Biochemist: How does a binder grip a surface where positive charges and hydroxyl groups sit among aromatic and aliphatic side chains? That is the problem posed by this site on the sensory transduction protein regX3 from Muricomes intestini.

The target sequence, possibly a single domain, is: MNSPREEEILTVKDIKLDLIKHEATKNGNKLDLTLKEFDLLKILLQNKGKVLSRNFLLDKIWGYEFYGETRTVDVHIRYLRKKIESSDINEKYIETIRGIGYKIE

The starting design, an 83-residue minibinder, is: SEEEELLEELTELIIIMAAFLSDFEKGYIDDEDFKELLKAMQADLKELKKKSNGENPEFQEKIKIAEKALEKMKEALKRRKKQ

In silico complex, binder last:
């Protein structure tokens, strides 16, 4: 059934995120993402072209107000990249904006 | 150089292990999230050990530091579940 909920499927290049099924695929093959990795990818795709600060991501995904310096977001970005960005063909999806945060174009 | 890049990668892994453990002990990271990324960090260390030759003492020192950090993370997870 066609509906106005087109944001139920989020895409960039060969990555597809199905928000209803809670599934991610790369080139048609299922990705094994943790819940936090899925949420990170989702919010970046919902905000293509925007730089999302570390504090914004921390609040939205971990539900915490600012609680000082942490590497939690950076650690999750590192492992999300390992799953979606193949080094073999120099794939890049997530851009680091140094000193600010992260973006997907 | 390749040796410098491998050493930098190992150093970075040590730093994120310590930081993530600290966040976990403060209660900022739930058990499942910690468990999943602990597995990923362990896999990273195994890959780095395979890439290192056994002759560079600086690599071997940092590998031992990373292994101790990994053990502390595993112990922290066990203590949390035991309580």
């Amino acid at each position: 059934m066609n509906s106005p909920r087109e944001e139920e499927i989020l895409t960039v290049k060969d990555i597809k995120l199905d928000l209803i099924k809670h599934e991610a695929t790369k080139n048609g093959n299922k990705l094994d993402l943790t819940l936090k990795e899925f949420d990170l990818l989702k919010i970046l795709l919902q905000n293509k072209g925007k730089v999302l600060s570390r504090n914004f991501l921390l609040d939205k995904i971990w539900g915490y107000e600012f609680y000082g310096e942490t590497r939690t977001v950076d650690v999750h970005i590192r492992y999300l990249r390992k799953k979606i960005e193949s080094s073999d063909i120099n794939e890049k999806y997530i851009e680091t904006i140094r000193g600010i945060g992260y973006k997907i174009e | 150089s390749e040796e410098e890049e491998l050493l930098e990668e190992l150093t970075e892994l040590i730093i994120i292990m310590a930081a993530f453990l600290s966040d976990f002990e403060k209660g900022y990271i739930d058990d499942e999230d910690f468990k999943e990324l602990l597995k990923a960090m362990q896999a990273d260390l195994k890959e780095l050990k395979k890439k290192s030759n056994g002759e560079n003492p600086e690599f071997q020192e940092k590998i031992k530091i990373a292994e101790k950090a990994l053990e502390k993370m595993k112990e922290a997870l066990k203590r949390r579940k035991k309580q």

Structural biologist: It has to cover the nonpolar parts while leaving the polar groups with partners. Every structure and outcome here is a computational prediction, with no experiment behind it. Each mutant is made from the best binder so far, the baseline, and compared with it.

Biochemist: What does D23I do, in the binder's first helix?

Structural biologist: It ranks lower. The aspartate hydrogen-bonds to target T70 and T72, which an isoleucine side chain cannot do, and I23 rests against target E69 instead. Binder F20 also replaces I29 against T72. The lost hydrogen bonds are the likely cost.

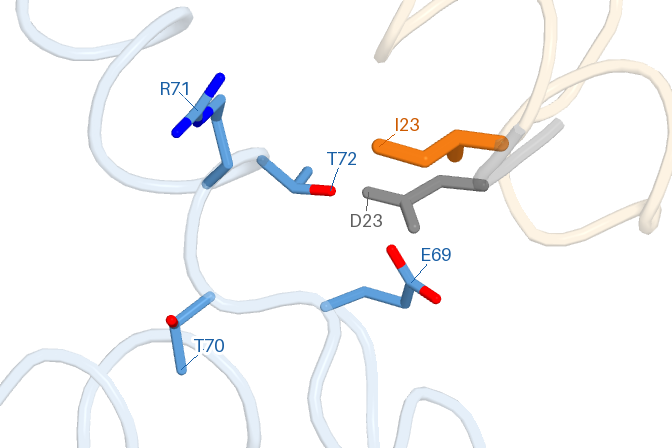
D23I near target E69, T70 and T72, with the old side chain gray, the new one orange and target residues blue. In every panel, a dashed line is a polar contact in that particular model; the text counts only contacts that most of the models share.

Biochemist: And L37T, in the second helix?

Structural biologist: That scores above the start and becomes the baseline. Leucine touches target V75, H76 and Y79, whereas threonine keeps only Y79. The contacts alone don't explain the gain, but a shorter side chain may let the surrounding interface settle more comfortably.

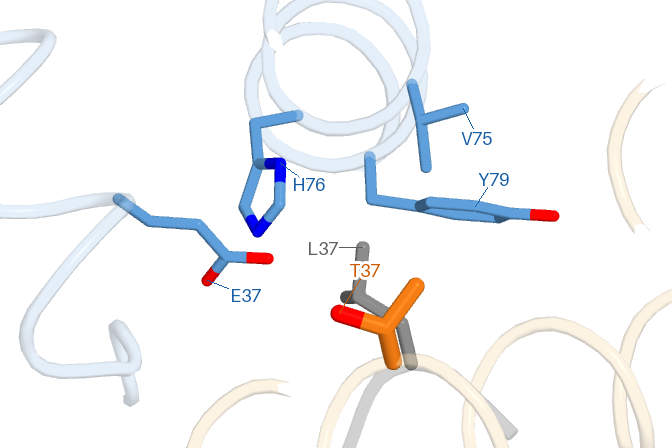
L37T beside target V75, H76 and Y79.

Biochemist: What about E9Y in the first helix, with T37Y and A40S in the second?

Structural biologist: The calculation strongly disfavors them. In the baseline, E9 forms a salt bridge with target R78, while T37 and A40 lie against target Y79. The mutant cannot be placed reliably, so its contacts are unknown. Tyrosine might crowd position 37, but any of the changes could contribute.

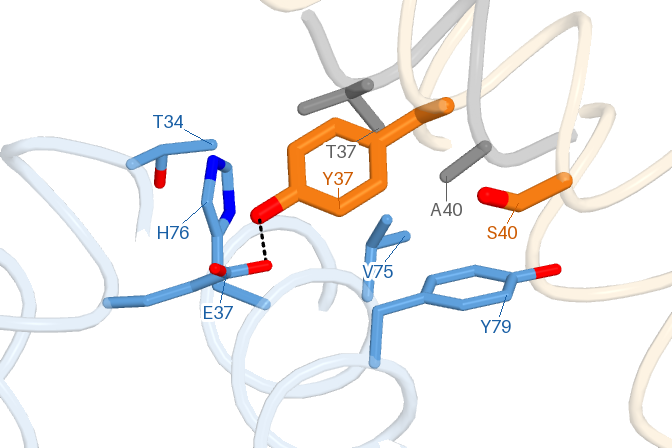
T37Y and A40S with target T34, V75, H76 and Y79.

Biochemist: Suppose D23N comes with I29F in the connecting loop and E36D in the second helix.

Structural biologist: This mutant ranks far lower. Beforehand, D23 bonds to target T70 and T72, I29 touches T72, and E36 touches target T34. Afterward there is no dependable binding geometry to inspect. Removing a charge and adding a ring so near T72 may disturb the fit, though that is conjecture.

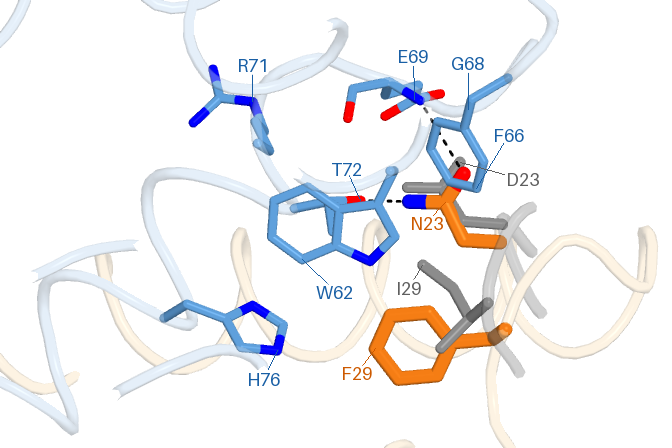
D23N and I29F among target W62, F66, T72 and H76.

Biochemist: How does T37V fare?

Structural biologist: It ranks about level, so threonine stays. Valine meets target V75 and H76 in place of Y79, and binder F20 picks up target T72. Valine and threonine have similar shapes, which suggests that compactness matters more here than the hydroxyl.

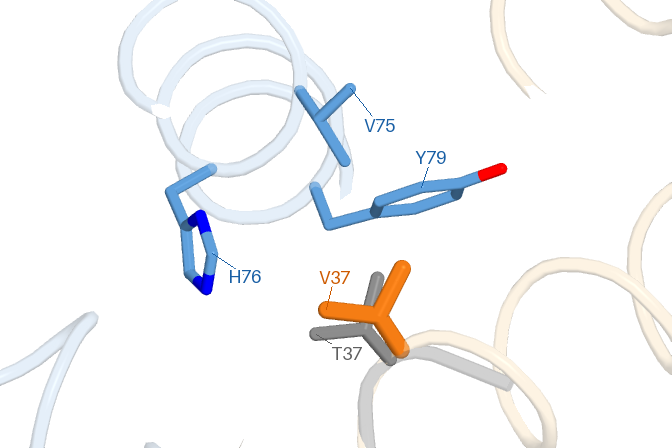
T37V alongside target V75, H76 and Y79.

Biochemist: What happens with I16L, in the first helix?

Structural biologist: It ranks higher and is carried forward. Isoleucine lies against target V75 and R78; leucine keeps V75 and trades R78 for R71. Moving the branch point changes shape without changing size, and may suit the surface formed by the valine and the arginine's hydrocarbon stem. Leucine also tends to favor helices.

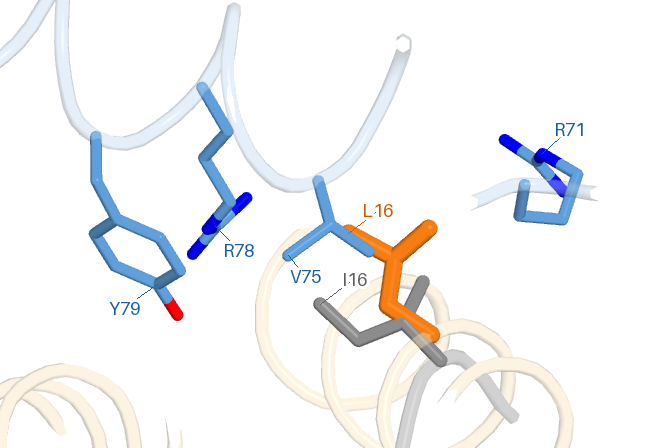
I16L with target R71, V75 and R78.

Biochemist: And Y28K, in the loop?

Structural biologist: The ranking is essentially unchanged, and tyrosine is retained. Its ring contacts target Y64 and F66, while lysine reaches only Y64. Lysine's long carbon chain may supply enough of that packing, so the ring seems dispensable in this baseline.

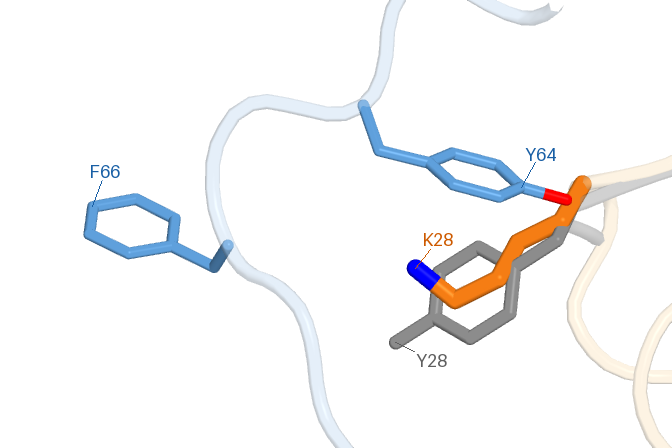
Y28K next to target Y64 and F66.

Biochemist: What comes of combining E9L, D23F and A40L?

Structural biologist: Together they score far below the baseline. L9 gives up salt bridges to target R78 and K82 and only grazes R78. F23 exchanges the threonine hydrogen bonds for packing against target Y64, E69 and T72, while L40 stays on target Y79.

Other contacts shift too. Binder E12 switches from target R71 to R78, binder I15 meets R71, binder E47 replaces D44 as the partner of target K82, and binder I29 leaves T72. The added hydrophobic contact apparently cannot make up for the disrupted polar pairings, though no change is isolated.

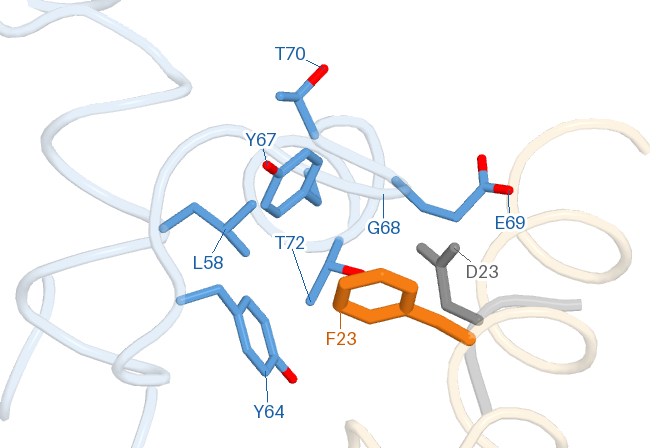
D23F amid target Y64, E69, T70 and T72.

Biochemist: How about E12F and F20R in the first helix, plus D33N in the second?

Structural biologist: That set is heavily disfavored, with no trustworthy placement on the target. In the baseline, E12 pairs with target R71, and F20 covers target T72, V75 and H76. D33 touches target K36 and hydrogen-bonds to target W62 and H76. Burying arginine where the ring sits could be costly, but the other changes alter polar contacts at the same time.

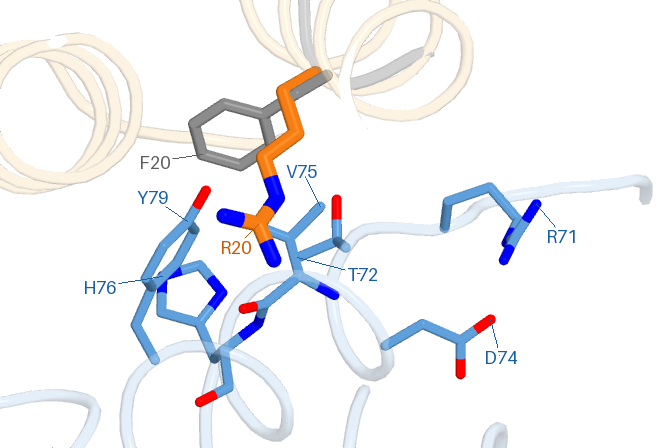
F20R laid onto the baseline's pose, near target T72, V75 and H76.

Biochemist: Take K26L, late in the first helix, with Y28F and E36R.

Structural biologist: The mutant ranks lower. Neither residue at 26 makes a lasting contact, and F28 keeps target F66 but loses Y64. R36 still touches target T34 and gains a salt bridge to target D32, yet approaches the positive charge of target K83. Binder D33 loses target K36 and W62, while binder T37 and D44 gain packing against target Y79 and K82, respectively. Repulsion and the missing W62 hydrogen bond are both plausible costs.

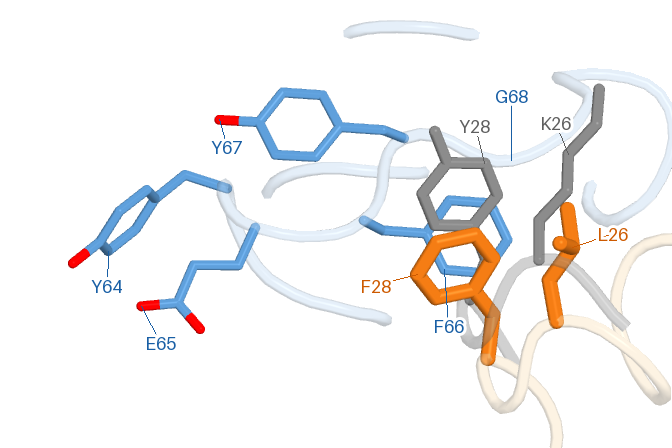
Y28F and K26L near target Y64, F66 and Y67.

Biochemist: What does F20G do alone?

Structural biologist: It scores far below the baseline. Glycine keeps none of the ring's contacts with target T72, V75 and H76. Nearby, binder D23 shifts its T72 hydrogen bond to that residue's backbone, I29 loses T72, and Y28 loses target F66. The ring probably anchors this whole region, although glycine may also weaken the helix.

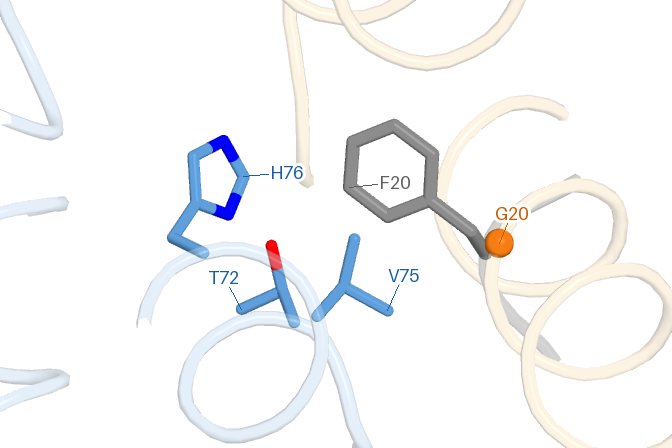
F20G facing target T72, V75 and H76.

Biochemist: And E9D and K26R, with K72E in the binder's third helix?

Structural biologist: The calculation favors this mutant, and all three changes enter the baseline. D9 keeps the salt bridge to target R78 but drops K82. Where lysine has no stable partner, R26 donates a hydrogen bond to the backbone of target Y67. Binder position 72 makes no consistent contact either way. The new bond is an attractive explanation, but the credit belongs to the group.

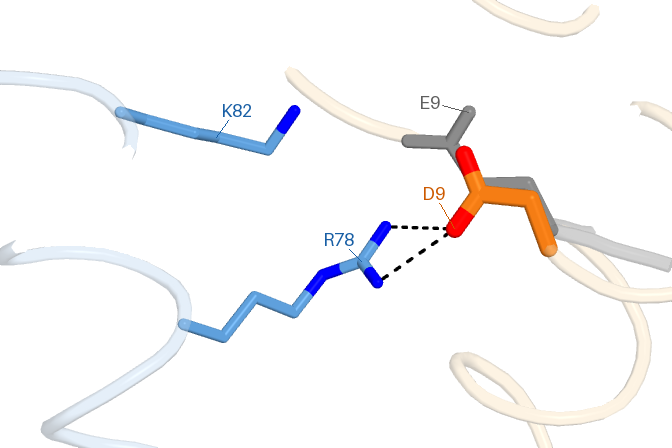
E9D with target R78 and K82.

Biochemist: Where do F20M, Y28L and the second-helix change D44E land?

Structural biologist: They score below the baseline. M20 retains target V75 but loses T72 and H76. L28 keeps target F66, giving up the packing and backbone hydrogen bond with Y64, and binder R26 moves to the backbone of target E69. E44 preserves the aspartate's salt bridges to target R78 and K82 and its hydrogen bond and packing with Y79, and adds packing against K82. That makes positions 20 and 28 the likelier sources of the loss.

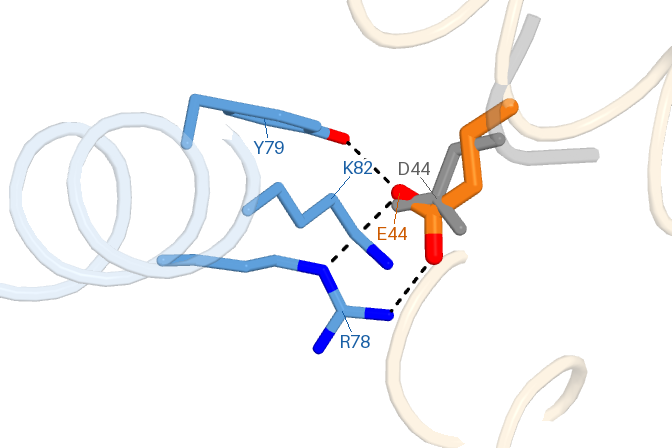
D44E beside target R78, Y79 and K82.

Biochemist: What about I29A?

Structural biologist: It ranks lower. Isoleucine reaches from the loop to target T72, whereas alanine makes no persistent contact. With no other contacts changing, this small piece of packing appears to matter.

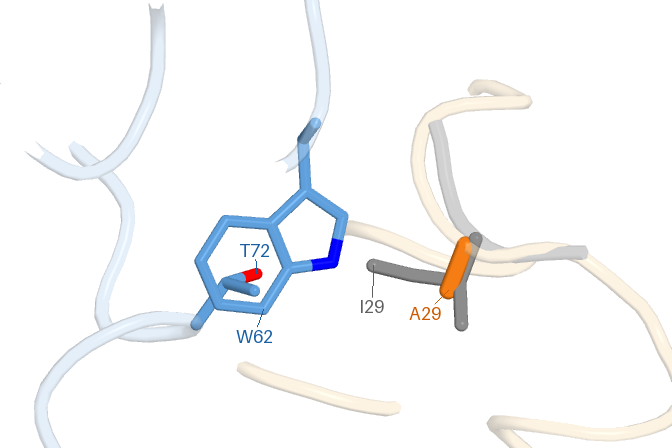
I29A near target W62 and T72.

Biochemist: How does T37V behave in the present baseline?

Structural biologist: It again scores about the same, and T37 remains. Threonine now only brushes target V75 and H76, while valine sits properly against them. Closer contact here brings no evident reward.

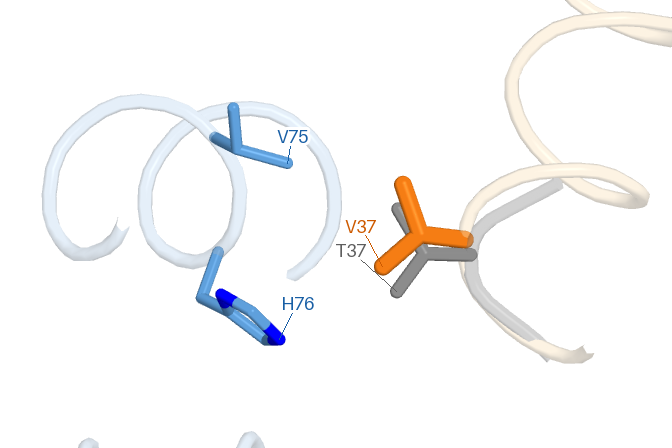
T37V with target V75 and H76.

Biochemist: Consider L13Q in the first helix, together with Y28K and D33E.

Structural biologist: That combination is disfavored. Position 13 skims target R78 and Y79 either way. K28 still touches target Y64 but loses the backbone hydrogen bond and the F66 contact. E33 keeps the aspartate's partners and adds packing against target H76, while binder F20 loses H76 and R26 loses target Y67.

Y28K alone is neutral in an earlier baseline, so suspicion falls on the longer acid displacing F20, or on glutamine unsettling the binder's fold. Still, lysine could matter more in this setting.

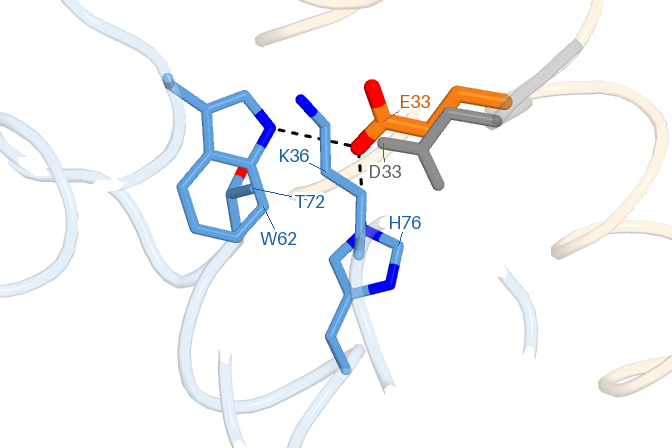
D33E among target K36, W62 and H76.

Biochemist: And E36L?

Structural biologist: It ranks roughly even, so glutamate stays. Either side chain rests on target T34, and binder D33 loses its contact with target K36 at no apparent cost. The charge at binder position 36 seems unnecessary.

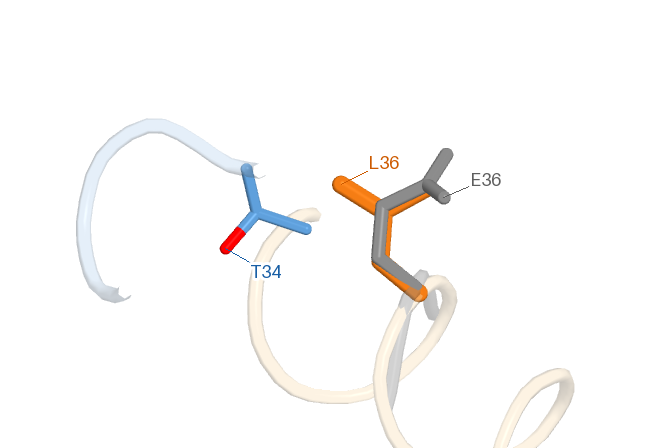
E36L beside target T34.

Biochemist: What happens with L16V, D23E and A40Y?

Structural biologist: They rank far lower. In the baseline, L16 contacts target R71 and V75, D23 touches target F66 while bonding to T70 and T72, and A40 meets target Y79. The mutant's position is too uncertain to read new contacts from. Each change alters side-chain size at the interface, so a poor fit is plausible but cannot be traced to any one of them.

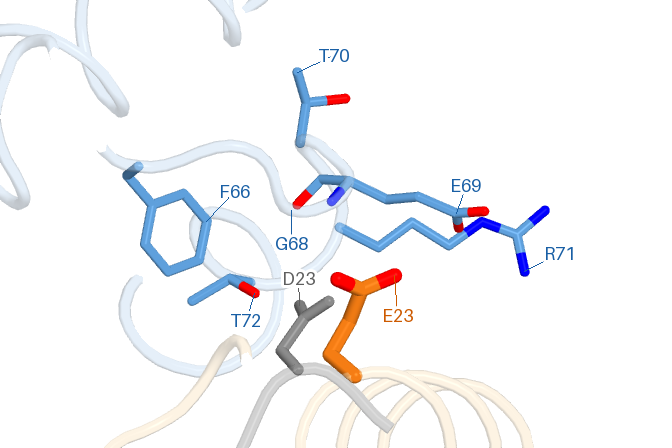
D23E near target F66, T70 and T72.

Biochemist: Which design comes out on top?

Structural biologist: The one carrying E9D, I16L, K26R, L37T and K72E. It ranks far higher than the start, and its interface is predicted with confidence.

Its sequence is: SEEEELLEDLTELIILMAAFLSDFERGYIDDEDFKETLKAMQADLKELKKKSNGENPEFQEKIKIAEKALEEMKEALKRRKKQ

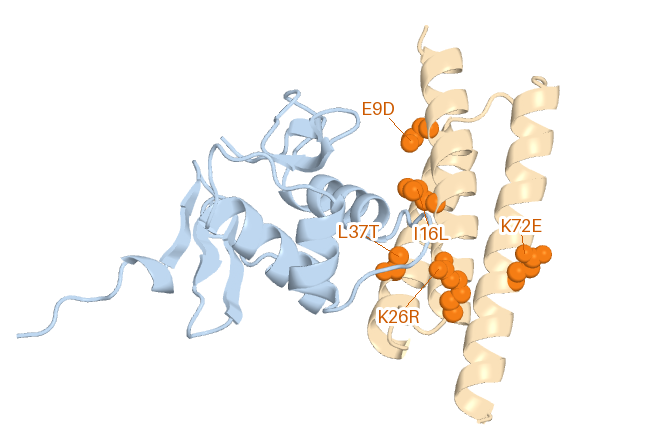
The whole final complex, with the target pale blue, the binder pale orange and side chains that differ from the start as orange spheres.

Biochemist: So what does this target want from a binder?

Structural biologist: The predictions favor a hydrophobic center over target T72, V75 and H76, with phenylalanine at binder position 20, flanked by leucine at 16 and isoleucine at 29. They prefer compact threonine or valine at 37, and the top design sets A40 and M41 against target Y79.

Around that center they favor polar partners, most clearly aspartate at 23 for target T70 and T72. Binder D33 serves target W62 and H76, acids at 9, 12 and 44 meet the basic patch of target R71, R78 and K82, and binder R26 reaches the backbone of target Y67, though support for these comes only from contacts and combined changes. Lysine at 28 and leucine at 36 are each tolerated alone.

The calculation argues against stripping the side chains at 20 or 29, restoring leucine at 37, or making 23 hydrophobic. Combinations that alter the interface acids while adding bulky side chains are among the most strongly disfavored.